# Nanobody variants against a YlxR domain-containing protein

The site on this YlxR domain-containing protein from Eubacteriales mixes nonpolar side chains with charges of both signs, spread over a helix and the neighbouring strands and loops. A binder has to cover the nonpolar surface while leaving each charged group either a partner or access to water.

Target sequence: MKSNPRTPERRCIGCMESFPQKSLLRIALFDSKLQVDTTGKAKGRGVYVCKNHKCIDIAEKKRGLCRSFKQNFRGEDLDNIFQEVRQLIDKEKQD

Starting nanobody (VHH): EVQLVESGGGVVQPGGSLRLSCAASGFTVSDFIMYWYRQAAGIERELIATITLSGNTNYVDSVKGRFTISRDNSENTMYLQMNSLRAEDTGLYYCARFRVLSSGFDYWGQGTLVTVSS

Predicted complex (target, then binder):
Amino acid sequence: MKSNPRTPERRCIGCMESFPQKSLLRIALFDSKLQVDTTGKAKGRGVYVCKNHKCIDIAEKKRGLCRSFKQNFRGEDLDNIFQEVRQLIDKEKQD
Amino acid sequence: EVQLVESGGGVVQPGGSLRLSCAASGFTVSDFIMYWYRQAAGIERELIATITLSGNTNYVDSVKGRFTISRDNSENTMYLQMNSLRAEDTGLYYCARFRVLSSGFDYWGQGTLVTVSS
């Protein structure tokens, strides 16, 4: 079986469609902390979301982080990570 | 105009300390994910540390416990406190601004030289 020459694909926890990993934002869970991982080198398990508000909003509403990581998080921690991601996108577009 | 200016490098003995500064202009440093990189002669740039909008920090294993990244939003400046310096820490240290949408860096400073020698 020939290997696919494309880059690895990951599923967006918002729209549930698959895209090249580089086109998605990684959120990592390590040492019980959620963090945006822009290096791809952060330790721990990762989930991925499209870099747009629509997918981020769906991921938040559907509790995508809790479902994907199979654990609960504090509401404040969830609010903070999703707000950070939105701010990153918004600030880059304004710049 | 966006600019990043590193300072604070110098010559220090092993075991010594230095504090590097990355002064930003043309943007607010806390609005972006910011990085420190270093480059020794003949080696590709090496990631050192990063700080996110919320102040979360990450470090490569080789500097954990010795280096601390921080920022002062009132001065629009990011810092790298380097303690317990070793010869292998010698290199040119850069700060950089990361762009999430492109998954890349759009601005780098000129670098500040750190030399750790007896």
């Amino acid at each position: 079986m020939k290997s696919n020459p494309r880059t690895p694909e990951r599923r967006c926890i918002g729209c549930m469609e698959s895209f090249p990993q580089k086109s998605l934002l990684r959120i990592a869970l390590f040492d019980s902390k959620l963090q945006v991982d822009t290096t791809g080198k952060a330790k721990g398990r990762g989930v991925y979301v499209c870099k747009n508000h629509k997918c981020i909003d769906i991921a938040e509403k559907k509790r995508g982080l809790c479902r994907s990581f199979k654990q609960n998080f504090r509401g404040e921690d969830l609010d903070n990570i999703f707000q950070e991601v939105r701010q990153l996108i918004d600030k880059e577009k304004q710049d | 105009e966006v600019q990043l200016v590193e300072s604070g490098g110098g010559v220090v003995q092993p075991g010594g300390s230095l504090r590097l500064s990355c002064a930003a202009s043309g943007f607010t440093v806390s609005d972006f994910i910011m990085y420190w990189y270093r480059q020794a002669a003949g080696i590709e740039r090496e990631l050192i540390a990063t700080i996110t909008l919320s102040g979360n920090t990450n470090y490569v294993d080789s500097v954990k416990g010795r280096f601390t990244i921080s920022r002062d939003n009132s001065e629009n400046t990011m810092y790298l406190q380097m303690n317990s310096l070793r010869a292998e820490d010698t290199g040119l240290y850069y700060c950089a601004r990361f762009r999430v949408l492109s998954s890349g860096f759009d601005y780098w400073g000129q670098g500040t030289l750190v030399t750790v020698s007896s």

Every structure here is predicted, and every binding outcome is inferred from those models rather than measured. Residues are numbered sequentially along each chain, not by an antibody scheme. Each mutant is compared with the parent sequence, meaning the best design so far.

## R99D

Arg99 in the binder's CDR3 forms salt bridges with target Glu92 and Asp95 and hydrogen-bonds to the Glu92 backbone. With aspartate here, predicted binding is much weaker. No reliable pose emerges, probably because a short, negative side chain now faces acidic partners.

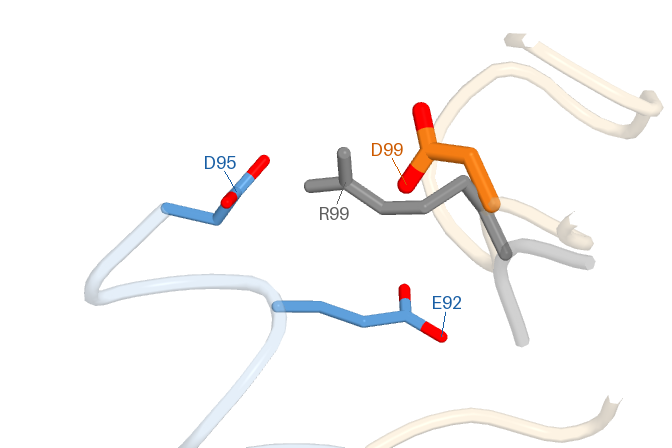
R99D laid onto the parent's pose near Glu92 and Asp95, with the old side chain gray, the new one orange and target residues blue. Here and below, any dashes link polar atoms that lie close in one sampled model; the description keeps to bonds found in a majority of the models.

## F32T

In CDR1, Phe32 rests against target Glu92 and Asp95. Computed binding goes down with threonine. The smaller residue only grazes target Leu88, which suggests that it cannot cover the surface the ring does.

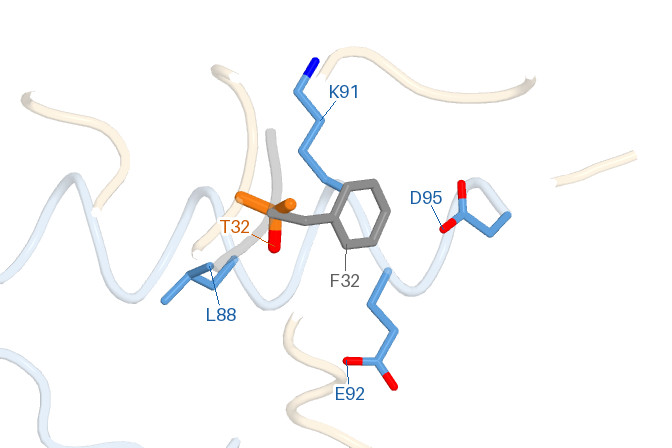
F32T with target Leu88, Lys91, Glu92 and Asp95.

## F27R

Phe27, also in CDR1, makes marginal contact with target Asp95. Arginine is predicted to be harmful. It finds no lasting partner, binder Thr52 and Ser54 lose their hydrogen bonds to target Glu84, and binder Val100 leaves target Leu88. The ring may support the shape of the binding loops.

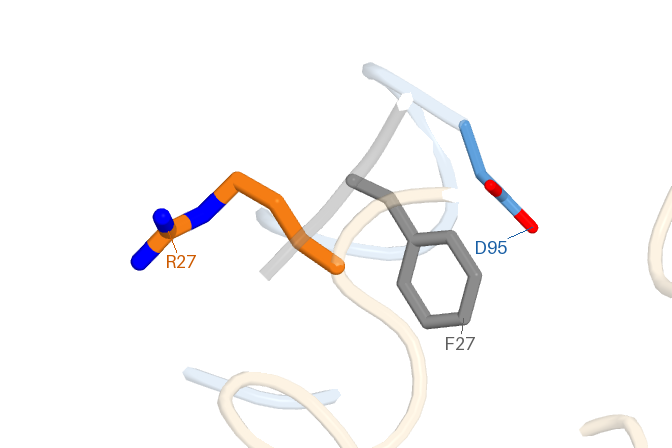
F27R with target Asp95.

## V100Y

Val100 in CDR3 sits against target Leu88, while its backbone hydrogen-bonds to Lys51 and Glu92. Predicted affinity decreases sharply with tyrosine. The mutant has no dependable pose, perhaps because the ring is too large for the space valine occupies.

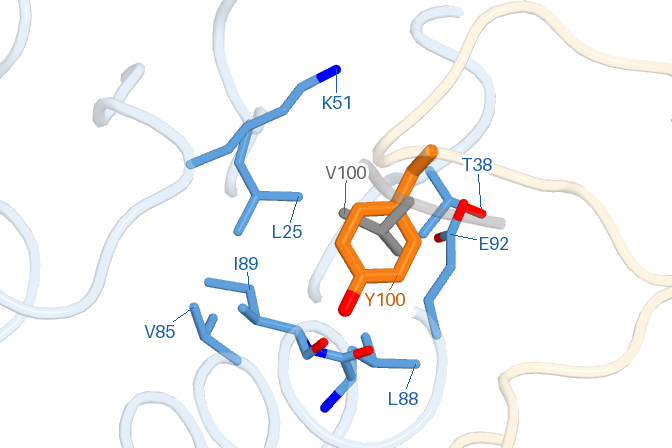
V100Y amid target Leu25, Thr38, Lys51, Val85, Leu88, Ile89 and Glu92.

## L101Y

The next binder residue, Leu101, lies along target Ile89, Glu92 and Lys93, with a backbone hydrogen bond to Glu92. Tyrosine makes predicted binding far weaker. The binder's placement becomes uncertain, and a rigid ring plausibly fits this stretch of helix less well than leucine.

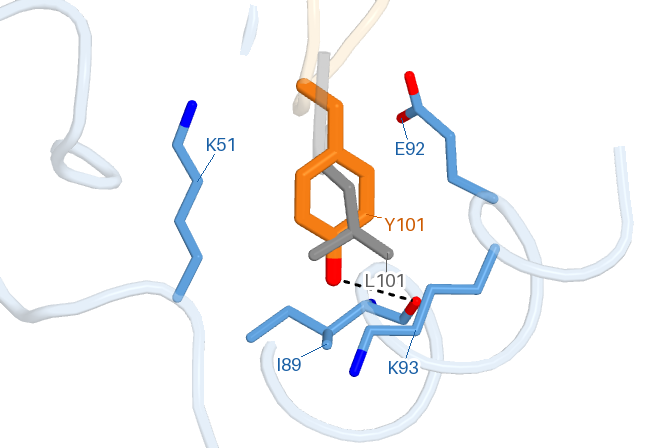
L101Y with target Lys51, Ile89, Glu92 and Lys93.

## T52R

Thr52 in CDR2 hydrogen-bonds to target Glu84. With arginine, predicted affinity increases, and the edit joins the parent sequence. Arg52 forms a salt bridge with Glu84 and hydrogen bonds to target Gln35 and the Val36 backbone, while binder Arg97 gains a salt bridge to target Glu92. Arginine's reach and charge apparently outweigh the hydrogen bonds lost from binder Ser54 to Glu84 and from binder Asn58 to Gln35.

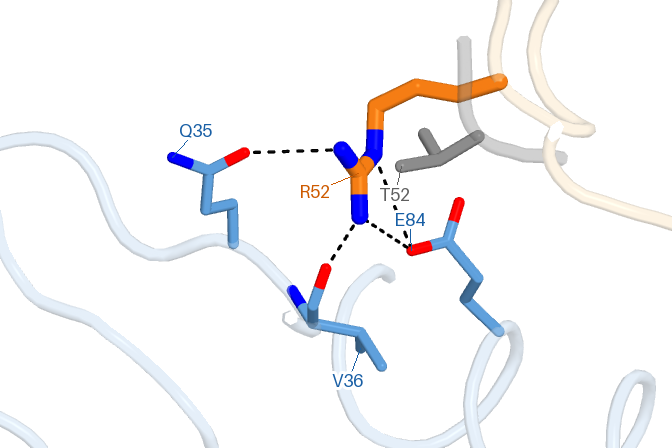
T52R with target Gln35, Val36 and Glu84.

## S102K

Ser102 in CDR3 has no persistent contact with the target. Lysine is predicted to be helpful and is carried forward. It only brushes target Glu92, while binder Val100 gains contact with target Leu25. Added positive charge near the glutamate may contribute.

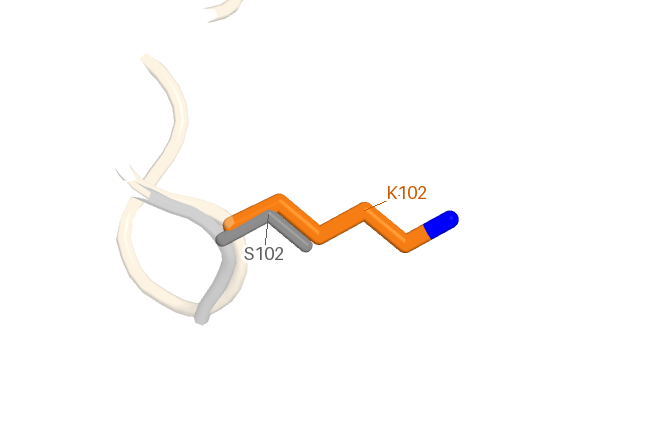
S102K, with no target residue close enough to draw.

## R97H

In the current parent sequence, Arg97 of CDR3 forms a salt bridge with target Asp95. Computed binding goes down steeply with histidine. His97 holds no target residue, the pose shifts, and binder Arg52 loses its hydrogen bonds to target Gln35 and Val36. A shorter, mostly neutral side chain probably cannot replace the ion pair.

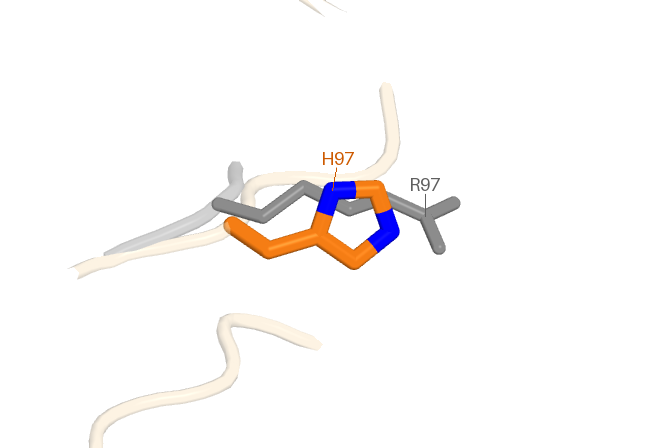
R97H, with the old binder laid onto the new pose and no target residue close enough to draw.

## D106A

Asp106 in CDR3 has no stable target contact, though it lies near target Asp95 in the starting design. Predicted binding is stronger with alanine, so this mutant becomes the parent sequence. Ala106 also stays clear of the target. Binder Ser103 gains packing against target Lys22 and recovers a hydrogen bond to Lys51, while binder Val100 loses target Leu25. Relief of charge repulsion is a plausible cause.

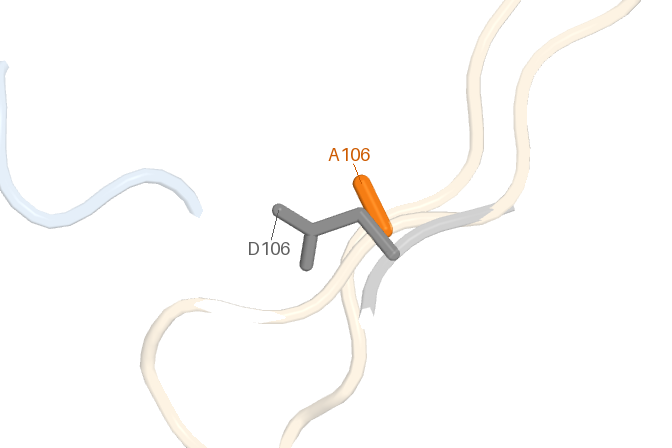
D106A, with no target residue near enough to show.

## D31L

Asp31 in CDR1 leans on target Lys91 and forms a salt bridge with it. Leucine is predicted to be very harmful. The complex has no well-defined pose, and losing the charge pair is probably part of the reason.

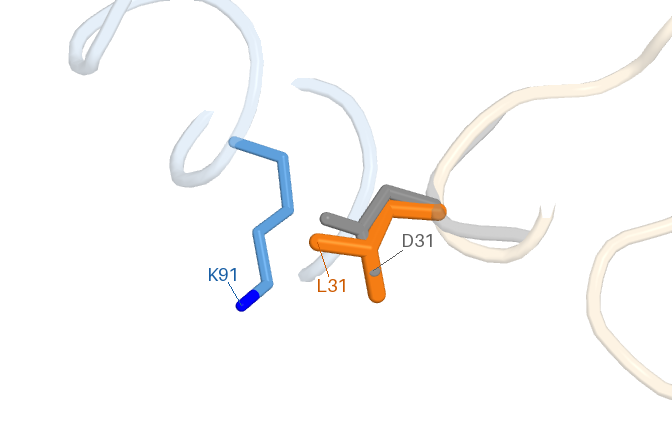
D31L laid onto the parent's pose beside target Lys91.

## S103R

Ser103 in CDR3 touches target Lys22 and hydrogen-bonds to its backbone and to Lys51. Predicted affinity decreases with arginine. Arg103 still touches Lys22 but trades those bonds for one to the target's Gln21 backbone, and binder Phe32 loses contact with target Leu88. The spacing seems to suit a short hydroxyl side chain.

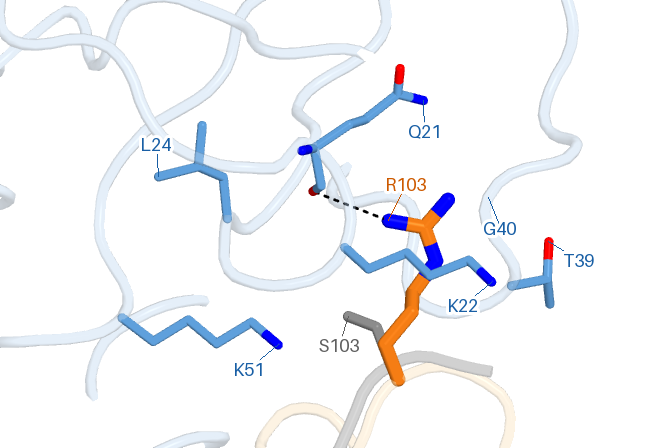
S103R with target Gln21, Lys22, Leu24, Thr39, Gly40 and Lys51.

## R99N

Binder Arg99 now lies against target Glu92 and forms a salt bridge with it. Asparagine gives weaker predicted binding. It keeps the packing but not the salt bridge, which points to the positive charge as the useful feature, consistent with R99D.

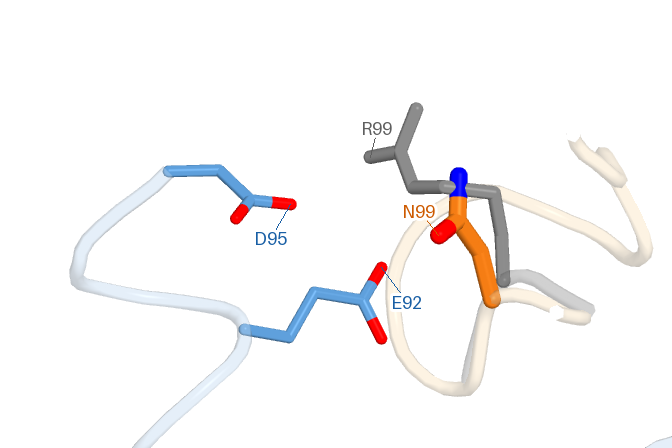
R99N with target Glu92 and Asp95.

## D31V

Valine replaces binder Asp31, the salt-bridge partner of target Lys91. Computed binding goes down. Val31 still touches Lys91 but offers no opposite charge, a likely cost shared with leucine. Binder Ile33 gains target Val36, while binder Phe32 and Leu101 lose target Leu88 and Lys51, respectively. The contacts do not explain why leucine costs more.

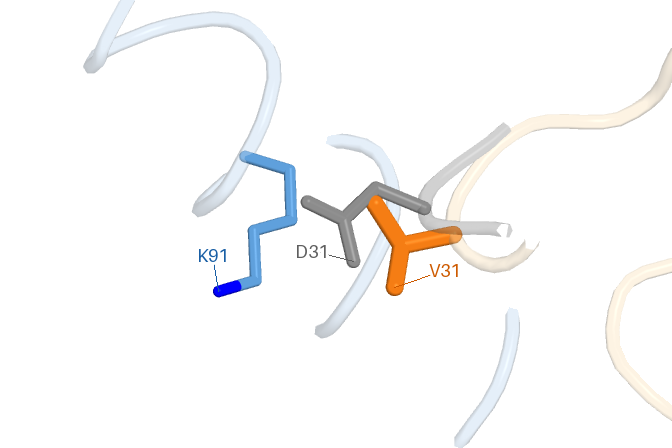
D31V beside target Lys91.

## S103E

Glutamate takes the place of binder Ser103, which hydrogen-bonds to target Lys51 and the Lys22 backbone. Predicted affinity decreases greatly. Glu103 only rests against Lys22, forming no salt bridge with either lysine. Since arginine also loses ground, size and hydrogen-bond geometry appear to matter more than charge here.

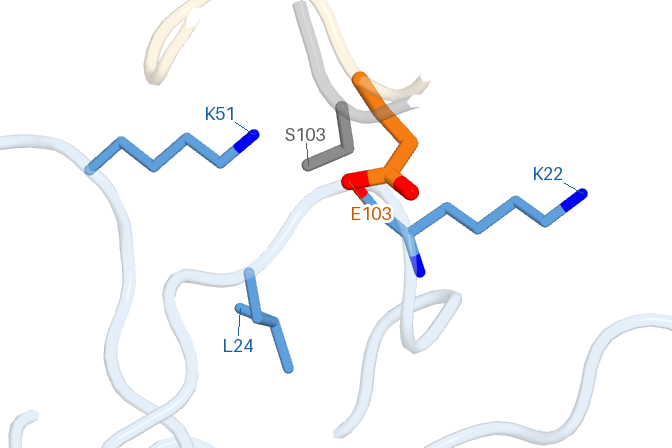
S103E with target Lys22, Leu24 and Lys51.

## R97Y

Binder Arg97 now pairs with target Glu92 and Asp95. The edit to tyrosine is predicted to be harmful. Tyr97 makes no sustained target contact, and binder Ser103 loses its bond to target Lys51. Gains elsewhere, including a salt bridge from binder Arg99 to Asp95, do not compensate. As with histidine, the missing charge is the likely cause.

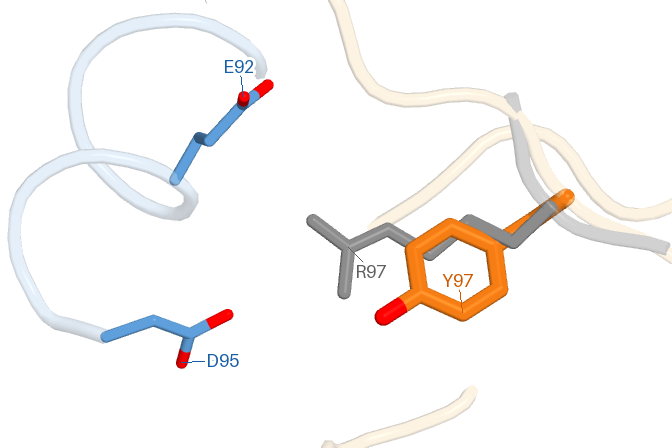
R97Y with target Glu92 and Asp95.

## L53Y

Leu53 in CDR2 nestles against target Glu84, Gln87 and Leu88. Predicted binding is weaker with tyrosine. Tyr53 keeps Gln87 and bonds to Glu84 through its backbone, and binder Asp31 gains a hydrogen bond to Gln87. The lost packing on Glu84 and Leu88 may be worth more than these polar contacts.

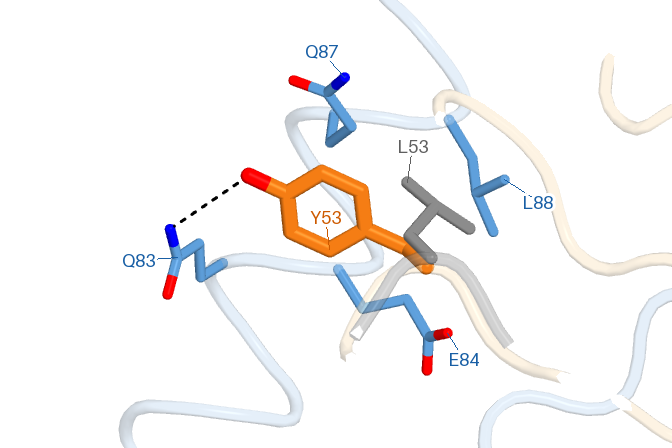
L53Y with target Gln83, Glu84, Gln87 and Leu88.

## N58S

Asn58 in CDR2 has no regular target partner in the parent sequence. Serine is predicted to be harmless, with computed binding about the same, and the edit is not kept. Ser58 likewise stays off the target, which probably explains the tolerance.

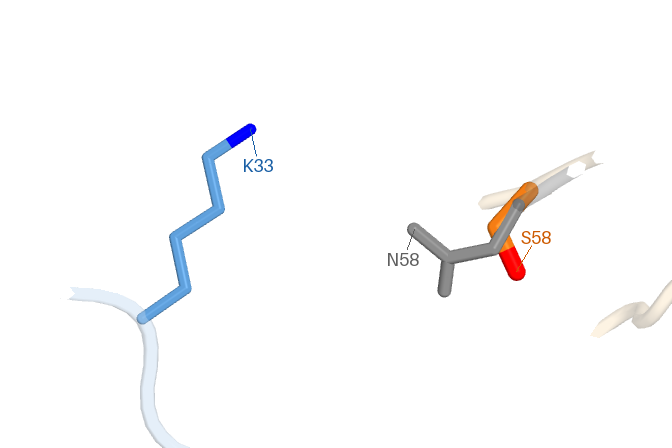
N58S with target Lys33.

## T52R, S102K and D106A together

The best design carries these three edits. Its predicted binding is much stronger than that of the start, and its interface is modelled with confidence.

Final sequence: EVQLVESGGGVVQPGGSLRLSCAASGFTVSDFIMYWYRQAAGIERELIATIRLSGNTNYVDSVKGRFTISRDNSENTMYLQMNSLRAEDTGLYYCARFRVLKSGFAYWGQGTLVTVSS

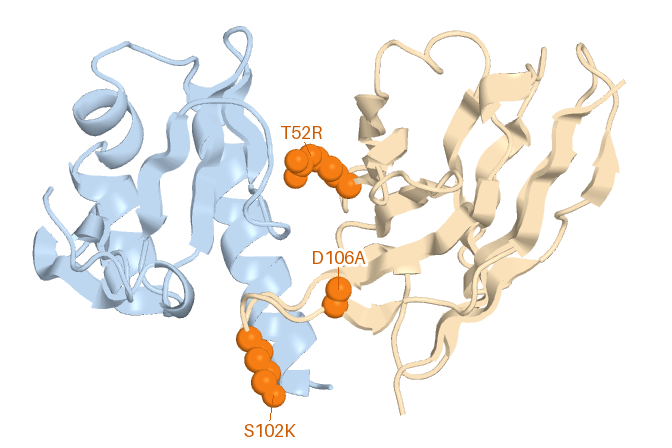
The final complex, with the target pale blue, the binder pale orange and the side chains from T52R, S102K and D106A as orange spheres.

## What the target wants from a binder

The predictions favor charges matched locally along the target's helix and the loop after it. Binder Arg52 meets Glu84 and reaches the adjacent strand, binder Arg97 and Arg99 serve the Glu92 and Asp95 patch, and binder Asp31 pairs with Lys91. Lysine at 102 and alanine at 106 suggest that a more positive CDR3 can help even with little direct contact.

Between the charges, the models favor binder Phe32, Leu53, Val100 and Leu101 fitted against the helix around target Leu88 and Glu92, with a small hydroxyl side chain at 103. Binder Ile33 also covers Leu88, and binder Tyr35 and Phe98 meet target Thr38 and Thr39, though no mutant tests these positions.

The predictions argue against removing or reversing the paired charges, putting tyrosine at 53, 100 or 101, shrinking Phe32 to threonine, replacing Phe27 with arginine, or placing a long charged side chain at 103.